Interviewer: The target is a NUDIX domain-containing protein from Actinomycetes: MPLVRPATRGLVVAQDRLLVTVMRGRTGEFWLTPGGGQDFGESKVDNVAREVLEETGYRVRVGALACGRDYIGAHHFPEWDTGFQQTELWFWCELLGHEGGVPHEELPLKAAVLPDAAQTAVRWVPLGELVGSPLYPRRLASWLTEDPATRPVWLGDVN

The starting design is a 77-residue minibinder: GSVDEDELRKNPAAARAFASRILNEVRDEDEATGANLTLNELFDRALDKVREAVGGDPELIKALAKLLDKFVDKLRQ

Predicted structure:
Amino acid sequence: MPLVRPATRGLVVAQDRLLVTVMRGRTGEFWLTPGGGQDFGESKVDNVAREVLEETGYRVRVGALACGRDYIGAHHFPEWDTGFQQTELWFWCELLGHEGGVPHEELPLKAAVLPDAAQTAVRWVPLGELVGSPLYPRRLASWLTEDPATRPVWLGDVN
Amino acid sequence: GSVDEDELRKNPAAARAFASRILNEVRDEDEATGANLTLNELFDRALDKVREAVGGDPELIKALAKLLDKFVDKLRQ
């Protein structure tokens, strides 16, 4: 029986920069917002906070639901990801304990508590540089630039 | 290398580092040979390496398999 997996991700914004994890991919570097699959017994708020801490070392207060997407592997990678489907939800996150600001340079992997296998670094990226960057899903980068009053909550099946 | 199974059982960071190293070895081999493995094939090969390295402990193998599954989930690019 195929499963639709729940996952959450954090939109952590500070000083007009978005927190991302830097990943080594098959065809080069790509970026993700910190997040991942929800564990059994875990609320979505706890899922986001745990994944952000593990992958980046930052503690956050989880706020409102921002947006969500479908991910259907057969539609995006029919040659090598046909057995996977996920519902992903993004939550706004408030960075805790960094009143002096955030780094402008890349942080080494050791800043993370429990990094992902493909993760190589943690980065704070100016919001103005996201469109055209290797952030995925690409729709998230454009969504972040759109008018909050009119942009959609549900992004659809995008990557 | 030698595998310290007790450290893997008691230290979550060590277990993640080990699973991460194994998966990245398979990914490096895939890239070098041009095999274009599916994500399921990457998982299966990494799990085979885990079983070979820690062959006497089914609960440790289960824990490491869960980590591999979580890591493979992030490779969808």

Where do they meet?

Designer: The binder's second helix lies along target loop residues L114 to A117 and reaches target R24 and R26. The start of its third helix meets target W80. Its fourth helix and tail face an acidic patch, target E51, E55 and D116, and several aromatic rings. Every structure and effect on binding here comes from computation, not experiment.

Interviewer: What does the first step, S20→L in the binder, do?

Designer: S20, in the second helix, rests against target A117. With leucine, the design is expected to be a far weaker binder. It has no reliable predicted placement, so crowding by the larger side chain is only a guess.

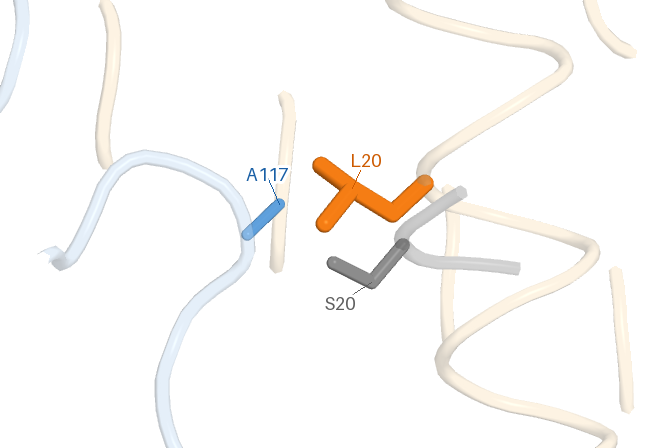
S20→L near target A117, with the old side chain gray, the new one orange and target residues blue. Throughout, dashed lines are the polar contacts of just the one model drawn; the text counts only contacts that most of the models share.

Interviewer: And D73→A?

Designer: D73, in the fourth helix, forms a salt bridge with target R5 and touches target F84. A far stronger binder is expected, and this becomes the best design so far. Alanine keeps only the ring contact, while binder N36 gains a hydrogen bond to target R26. A methyl group probably suits that aromatic neighbor better than a carboxylate, which is costly to shield from water.

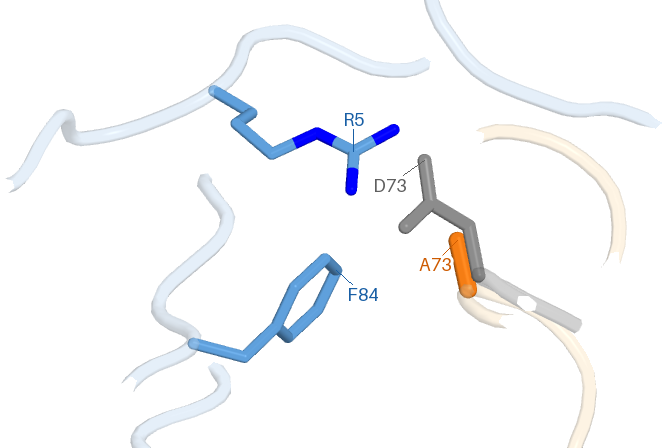
D73→A beside target R5 and F84.

Interviewer: What about A17→R, A32→E and F71→Q together?

Designer: Neither alanine has a steady contact, while F71 lies against target D116 and A117. This is expected to be a weaker binder than the best design so far. Q71 hydrogen-bonds to both, R17 reaches target L114, and E32 stays free. Binder R16 gains salt bridges but loses its bond to target P115. These contacts don't explain the decline.

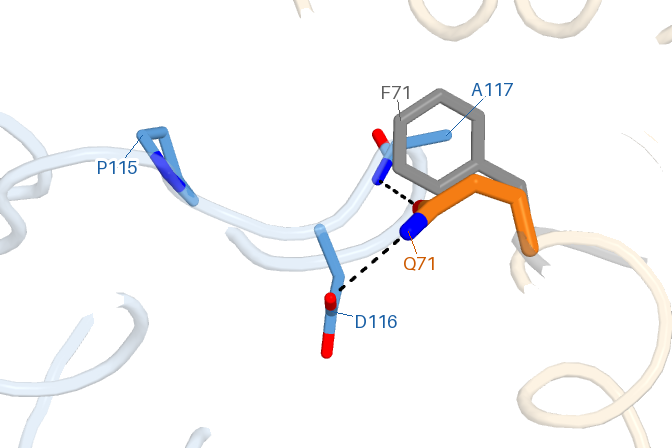
F71→Q with target P115, D116 and A117.

Interviewer: How do S20→V and T38→P fare?

Designer: S20 touches target A117, and T38, in a loop, touches target W80. The pair is expected to make a much weaker binder. No dependable arrangement emerges, and neither replacement can be blamed separately.

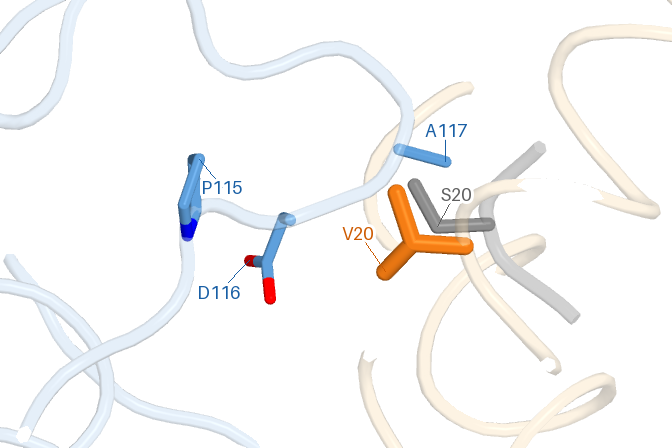
S20→V near target P115, D116 and A117.

Interviewer: And R27→I?

Designer: R27, in the second helix, hydrogen-bonds to the backbone of target R24, despite their neighboring positive charges. The expectation is a far weaker binder. The complex cannot be modelled with confidence; perhaps this design depends on that hydrogen bond.

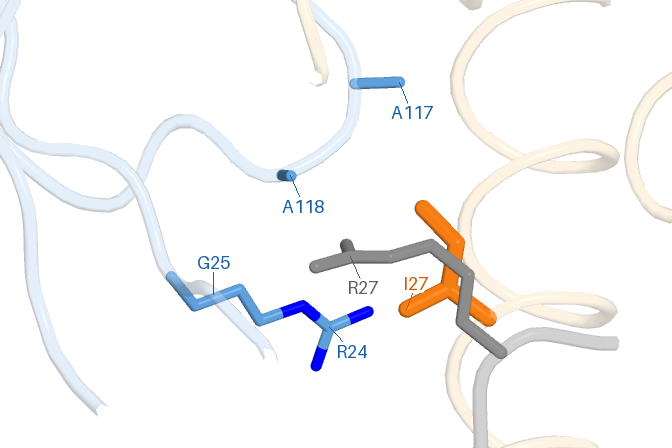
R27→I with target R24, G25, A117 and A118.

Interviewer: What happens with D30→Y and D69→Q?

Designer: The aspartates form salt bridges with target R26 and R5, respectively. This variant is expected to be a far weaker binder. Neither new residue finds a steady partner, which suggests that at least one of those charge pairs matters here.

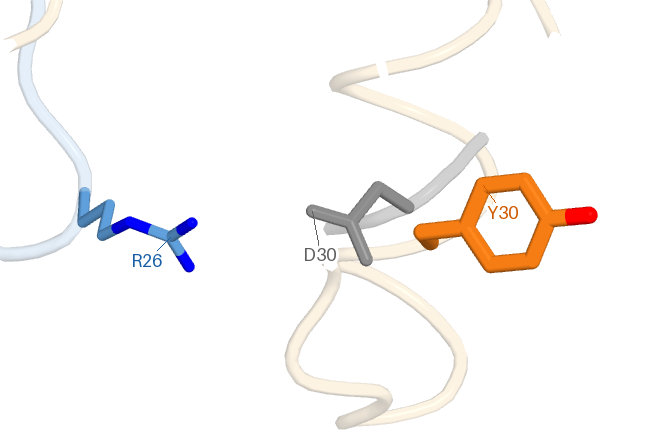
D30→Y beside target R26.

Interviewer: What about R16→L?

Designer: R16, in the second helix, leans on target L114 and hydrogen-bonds to the target backbone at L114 and P115. Leucine is expected to give a much weaker binder. Only the packing survives, so a long side chain with a charged, hydrogen-bonding tip seems important.

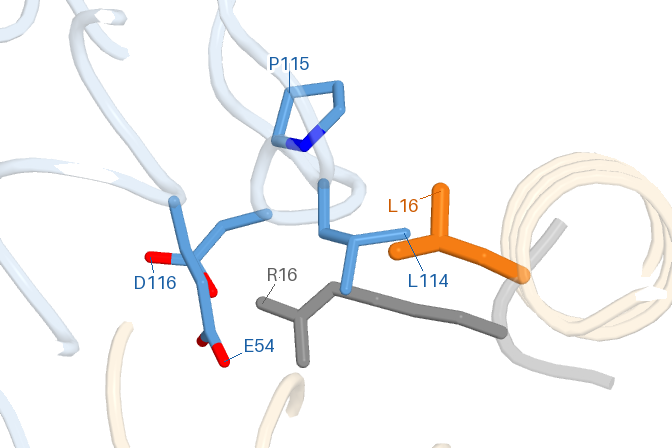
R16→L with target E54, L114, P115 and D116.

Interviewer: And A17→R, R27→I and N36→G?

Designer: A17 has no steady partner, while R27 and N36 hydrogen-bond to target R24 and R26, respectively. A weaker binder is expected. R17 meets target L114, but I27 and G36 only graze the target, and binder E31 loses its salt bridge to target R24. Those losses may outweigh new salt bridges from binder R16.

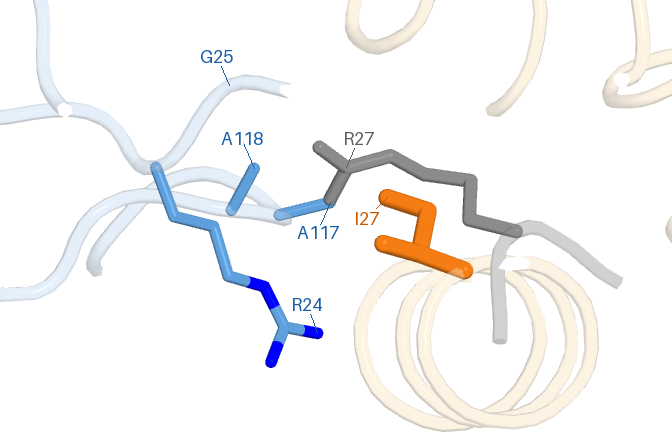
R27→I among target R24, G25, A117 and A118.

Interviewer: How about A17→R, N36→D and T38→P?

Designer: A17 is free, N36 bonds to target R26, and T38 touches target W80. This should be about as strong a binder as the best design so far, according to the prediction, so it is not kept. D36 forms a salt bridge with target R26, P38 keeps the ring contact, and R17 finds nothing steady. The loop apparently tolerates proline.

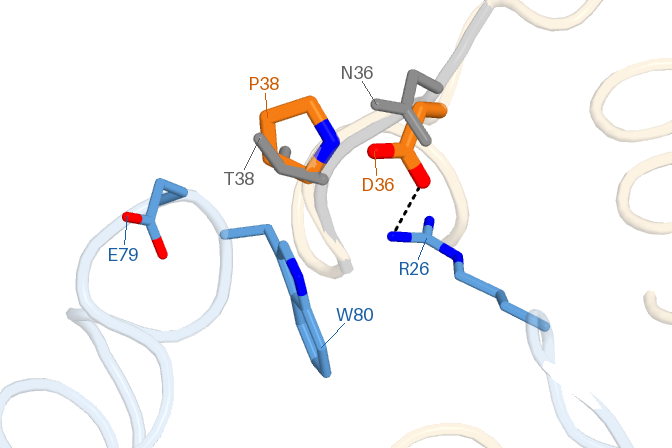
T38→P and N36→D with target R26, E79 and W80.

Interviewer: What of R16→K, T38→P and K70→N?

Designer: R16 holds target L114 and P115, T38 meets target W80, and K70 pairs with target D39 near the like-charged target R50. An equally strong binder is expected, roughly, and nothing carries forward. K16 keeps the contacts with target L114 and pairs with target E54, P38 stays against the ring, and N70 hydrogen-bonds to target R5. Lysine seems to cover much of arginine's role.

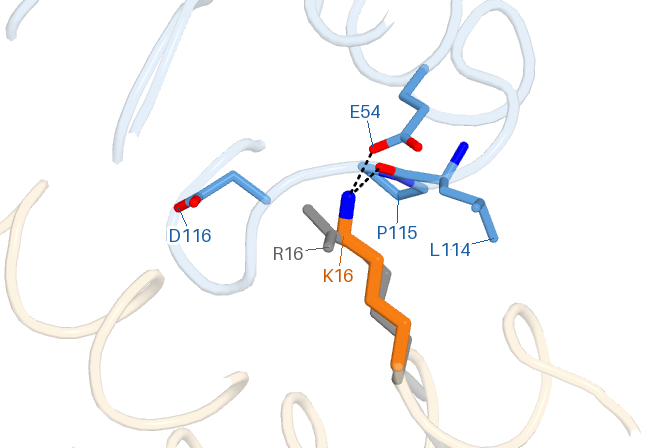
R16→K with target E54, L114, P115 and D116.

Interviewer: And R27→Y with Q77→L?

Designer: R27 bonds to the backbone of target R24, and the terminal Q77 sits against target F30 and Y136. The result is expected to be a far weaker binder. Without a trustworthy placement, the cause stays open.

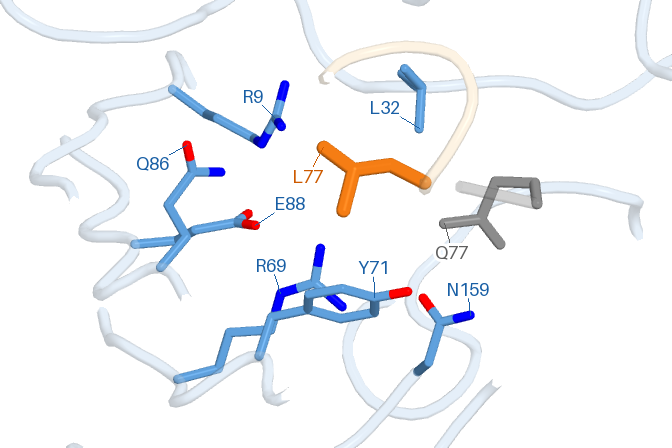
Q77→L, laid onto the earlier design's pose, with target residues including L32, Y71, Q86 and N159.

Interviewer: What do T38→P and L39→P do?

Designer: T38 touches target W80. L39, starting the third helix, shares a backbone hydrogen bond with that tryptophan and touches target D81. This is expected to be a stronger binder, and both prolines carry forward. Both rest against target W80, and binder R27 and K74 gain packing, although binder D30 and K74 each lose a salt bridge. The prolines may stiffen this junction in a shape that fits the ring.

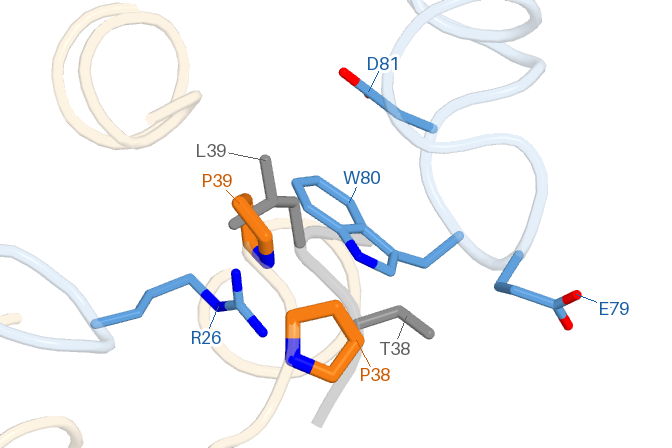
L39→P and T38→P with target R26, E79, W80 and D81.

Interviewer: What does S20→V do alone on that design?

Designer: S20 still touches target A117. Valine is expected to make a weaker binder. It contacts target D116 as well, but binder L37 loses its backbone bond to target R26, and binder R27 leaves target A118. The branched side chain may nudge the helix at its neighbors' expense.

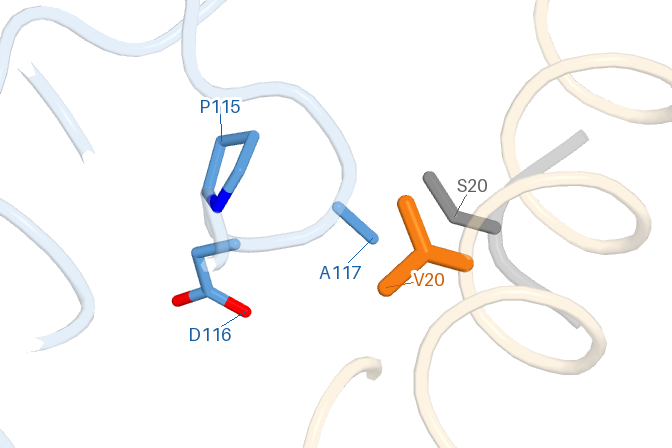
S20→V beside target P115, D116 and A117.

Interviewer: And A13→F, P39→W and Q77→W?

Designer: A13 grazes target L114, P39 meets target W80, and Q77 touches target F30 and Y136 while hydrogen-bonding to target T27. A much weaker binder is expected. No reliable complex results; one or more of the bulky rings may not fit.

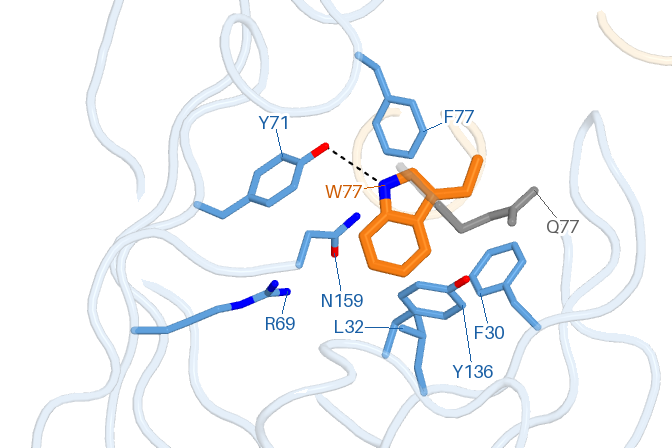
Q77→W with target residues including F30, Y71, Y136 and N159.

Interviewer: How about E5→R, S20→V and K66→H?

Designer: Of these binder residues, only S20 has a steady contact, with target A117. The variant is expected to be a weaker binder. The new arginine and histidine stay unengaged, while valine touches target D116 and A117. Neighboring contacts shift much as with valine alone, suggesting the same cause.

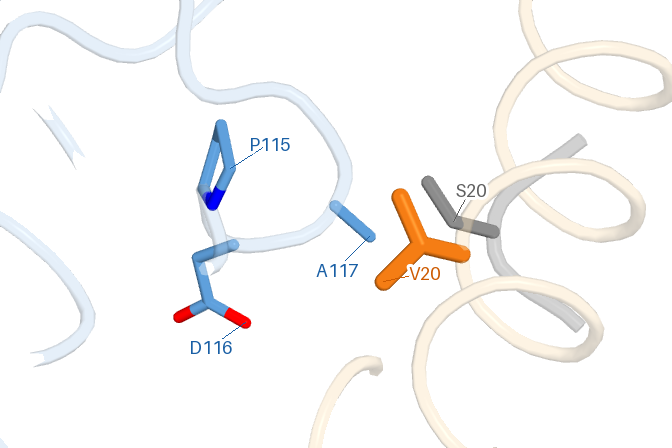
S20→V with target P115, D116 and A117.

Interviewer: What about S20→V, R27→I and F71→Q?

Designer: S20 touches target A117, R27 touches target R24 and A118, and F71 lies on target D116 and A117. Together the replacements are expected to give a stronger binder, now the best design so far. V20 contacts target D116 and A117, and Q71 hydrogen-bonds to both. I27 keeps arginine's packing without its hydrogen bond or charge repulsion, and binder R16 gains salt bridges to target E54 and D116. Each replacement appears earlier in an unfavorable step, so they may depend on one another or on the prolines.

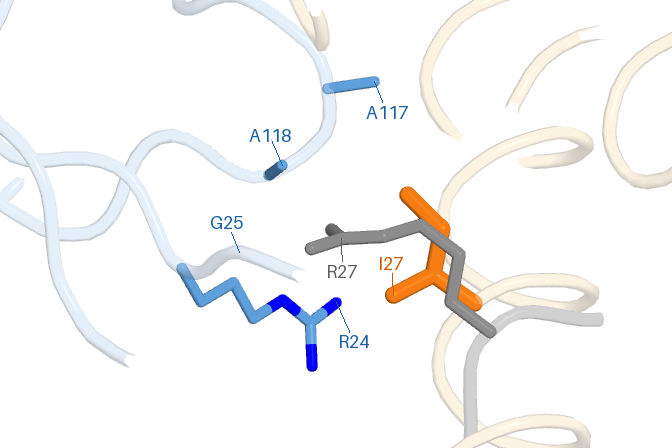
R27→I near target R24, G25, A117 and A118.

Interviewer: And R16→K, A17→R and K66→H?

Designer: R16 has those two salt bridges and its bonds to target L114 and P115; the others lack steady contacts. The expectation is a stronger binder, and all three are kept. K16 retains everything except the bond to target P115, R17 lies against target L114, and H66 brushes target D39. Fuller coverage of that leucine may help, but no replacement is isolated.

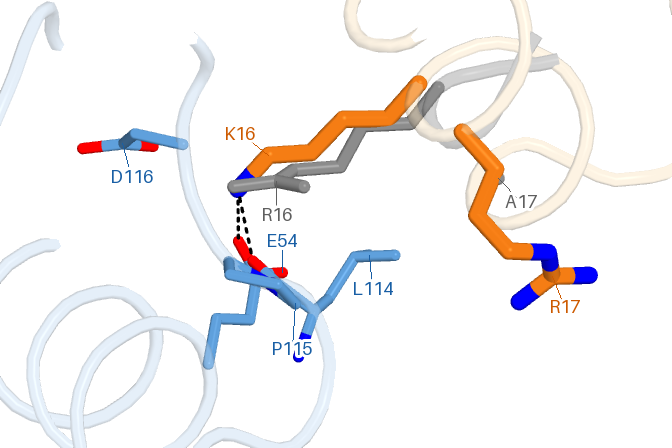
R16→K and A17→R with target E54, L114, P115 and D116.

Interviewer: What does R76→Y do?

Designer: R76, in the tail, touches target Y71, W80 and F84 and forms a salt bridge with target D81. Tyrosine is expected to give a comparable binder and is not kept. It meets the same rings, adding a contact with target T82 and a backbone hydrogen bond to target Y71, which may offset the lost salt bridge.

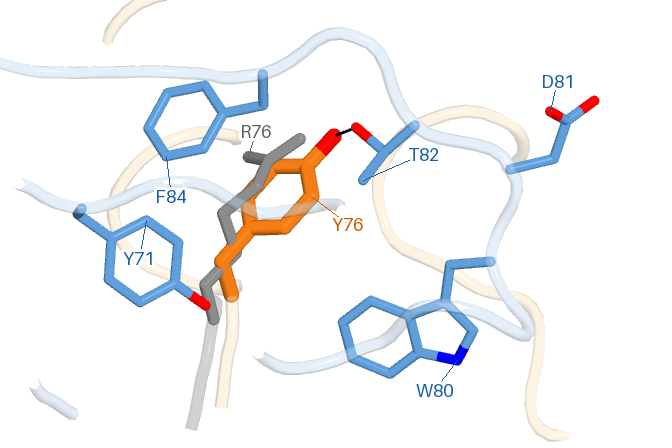
R76→Y among target Y71, W80, D81, T82 and F84.

Interviewer: Which design is best overall?

Designer: The one carrying R16→K, A17→R, S20→V, R27→I, T38→P, L39→P, K66→H, F71→Q and D73→A. It is expected to be a far stronger binder than the start, with a confidently modelled interface: GSVDEDELRKNPAAAKRFAVRILNEVIDEDEATGANLPPNELFDRALDKVREAVGGDPELIKALAHLLDKQVAKLRQ

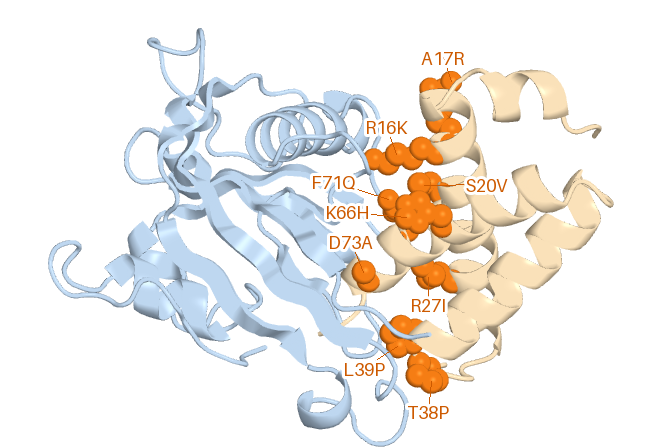
The final complex, with the target pale blue, the binder pale orange and side chains that differ from the start as orange spheres.

Interviewer: What does this target want from a binder?

Designer: The predictions favor a small, uncharged residue at binder position 73 against target F84, the clearest single gain. They favor lysine or arginine at 16, facing target E54, L114 and D116, and prolines at 38 and 39 against target W80. Binder V20, I27 and Q71 are favored as a set around target D116 to A118.

The modelled interface also keeps matched charges: binder D28 and E31 with target R24, binder D69 with target R5, and binder K74 in the acidic patch. Position 76 accepts arginine or tyrosine.

The predictions argue against leucine at 16 or 20, introducing V20 or I27 alone, and removing the acids at 30 and 69 together. Large hydrophobic residues at 77 also look risky, though that evidence comes only from combined replacements.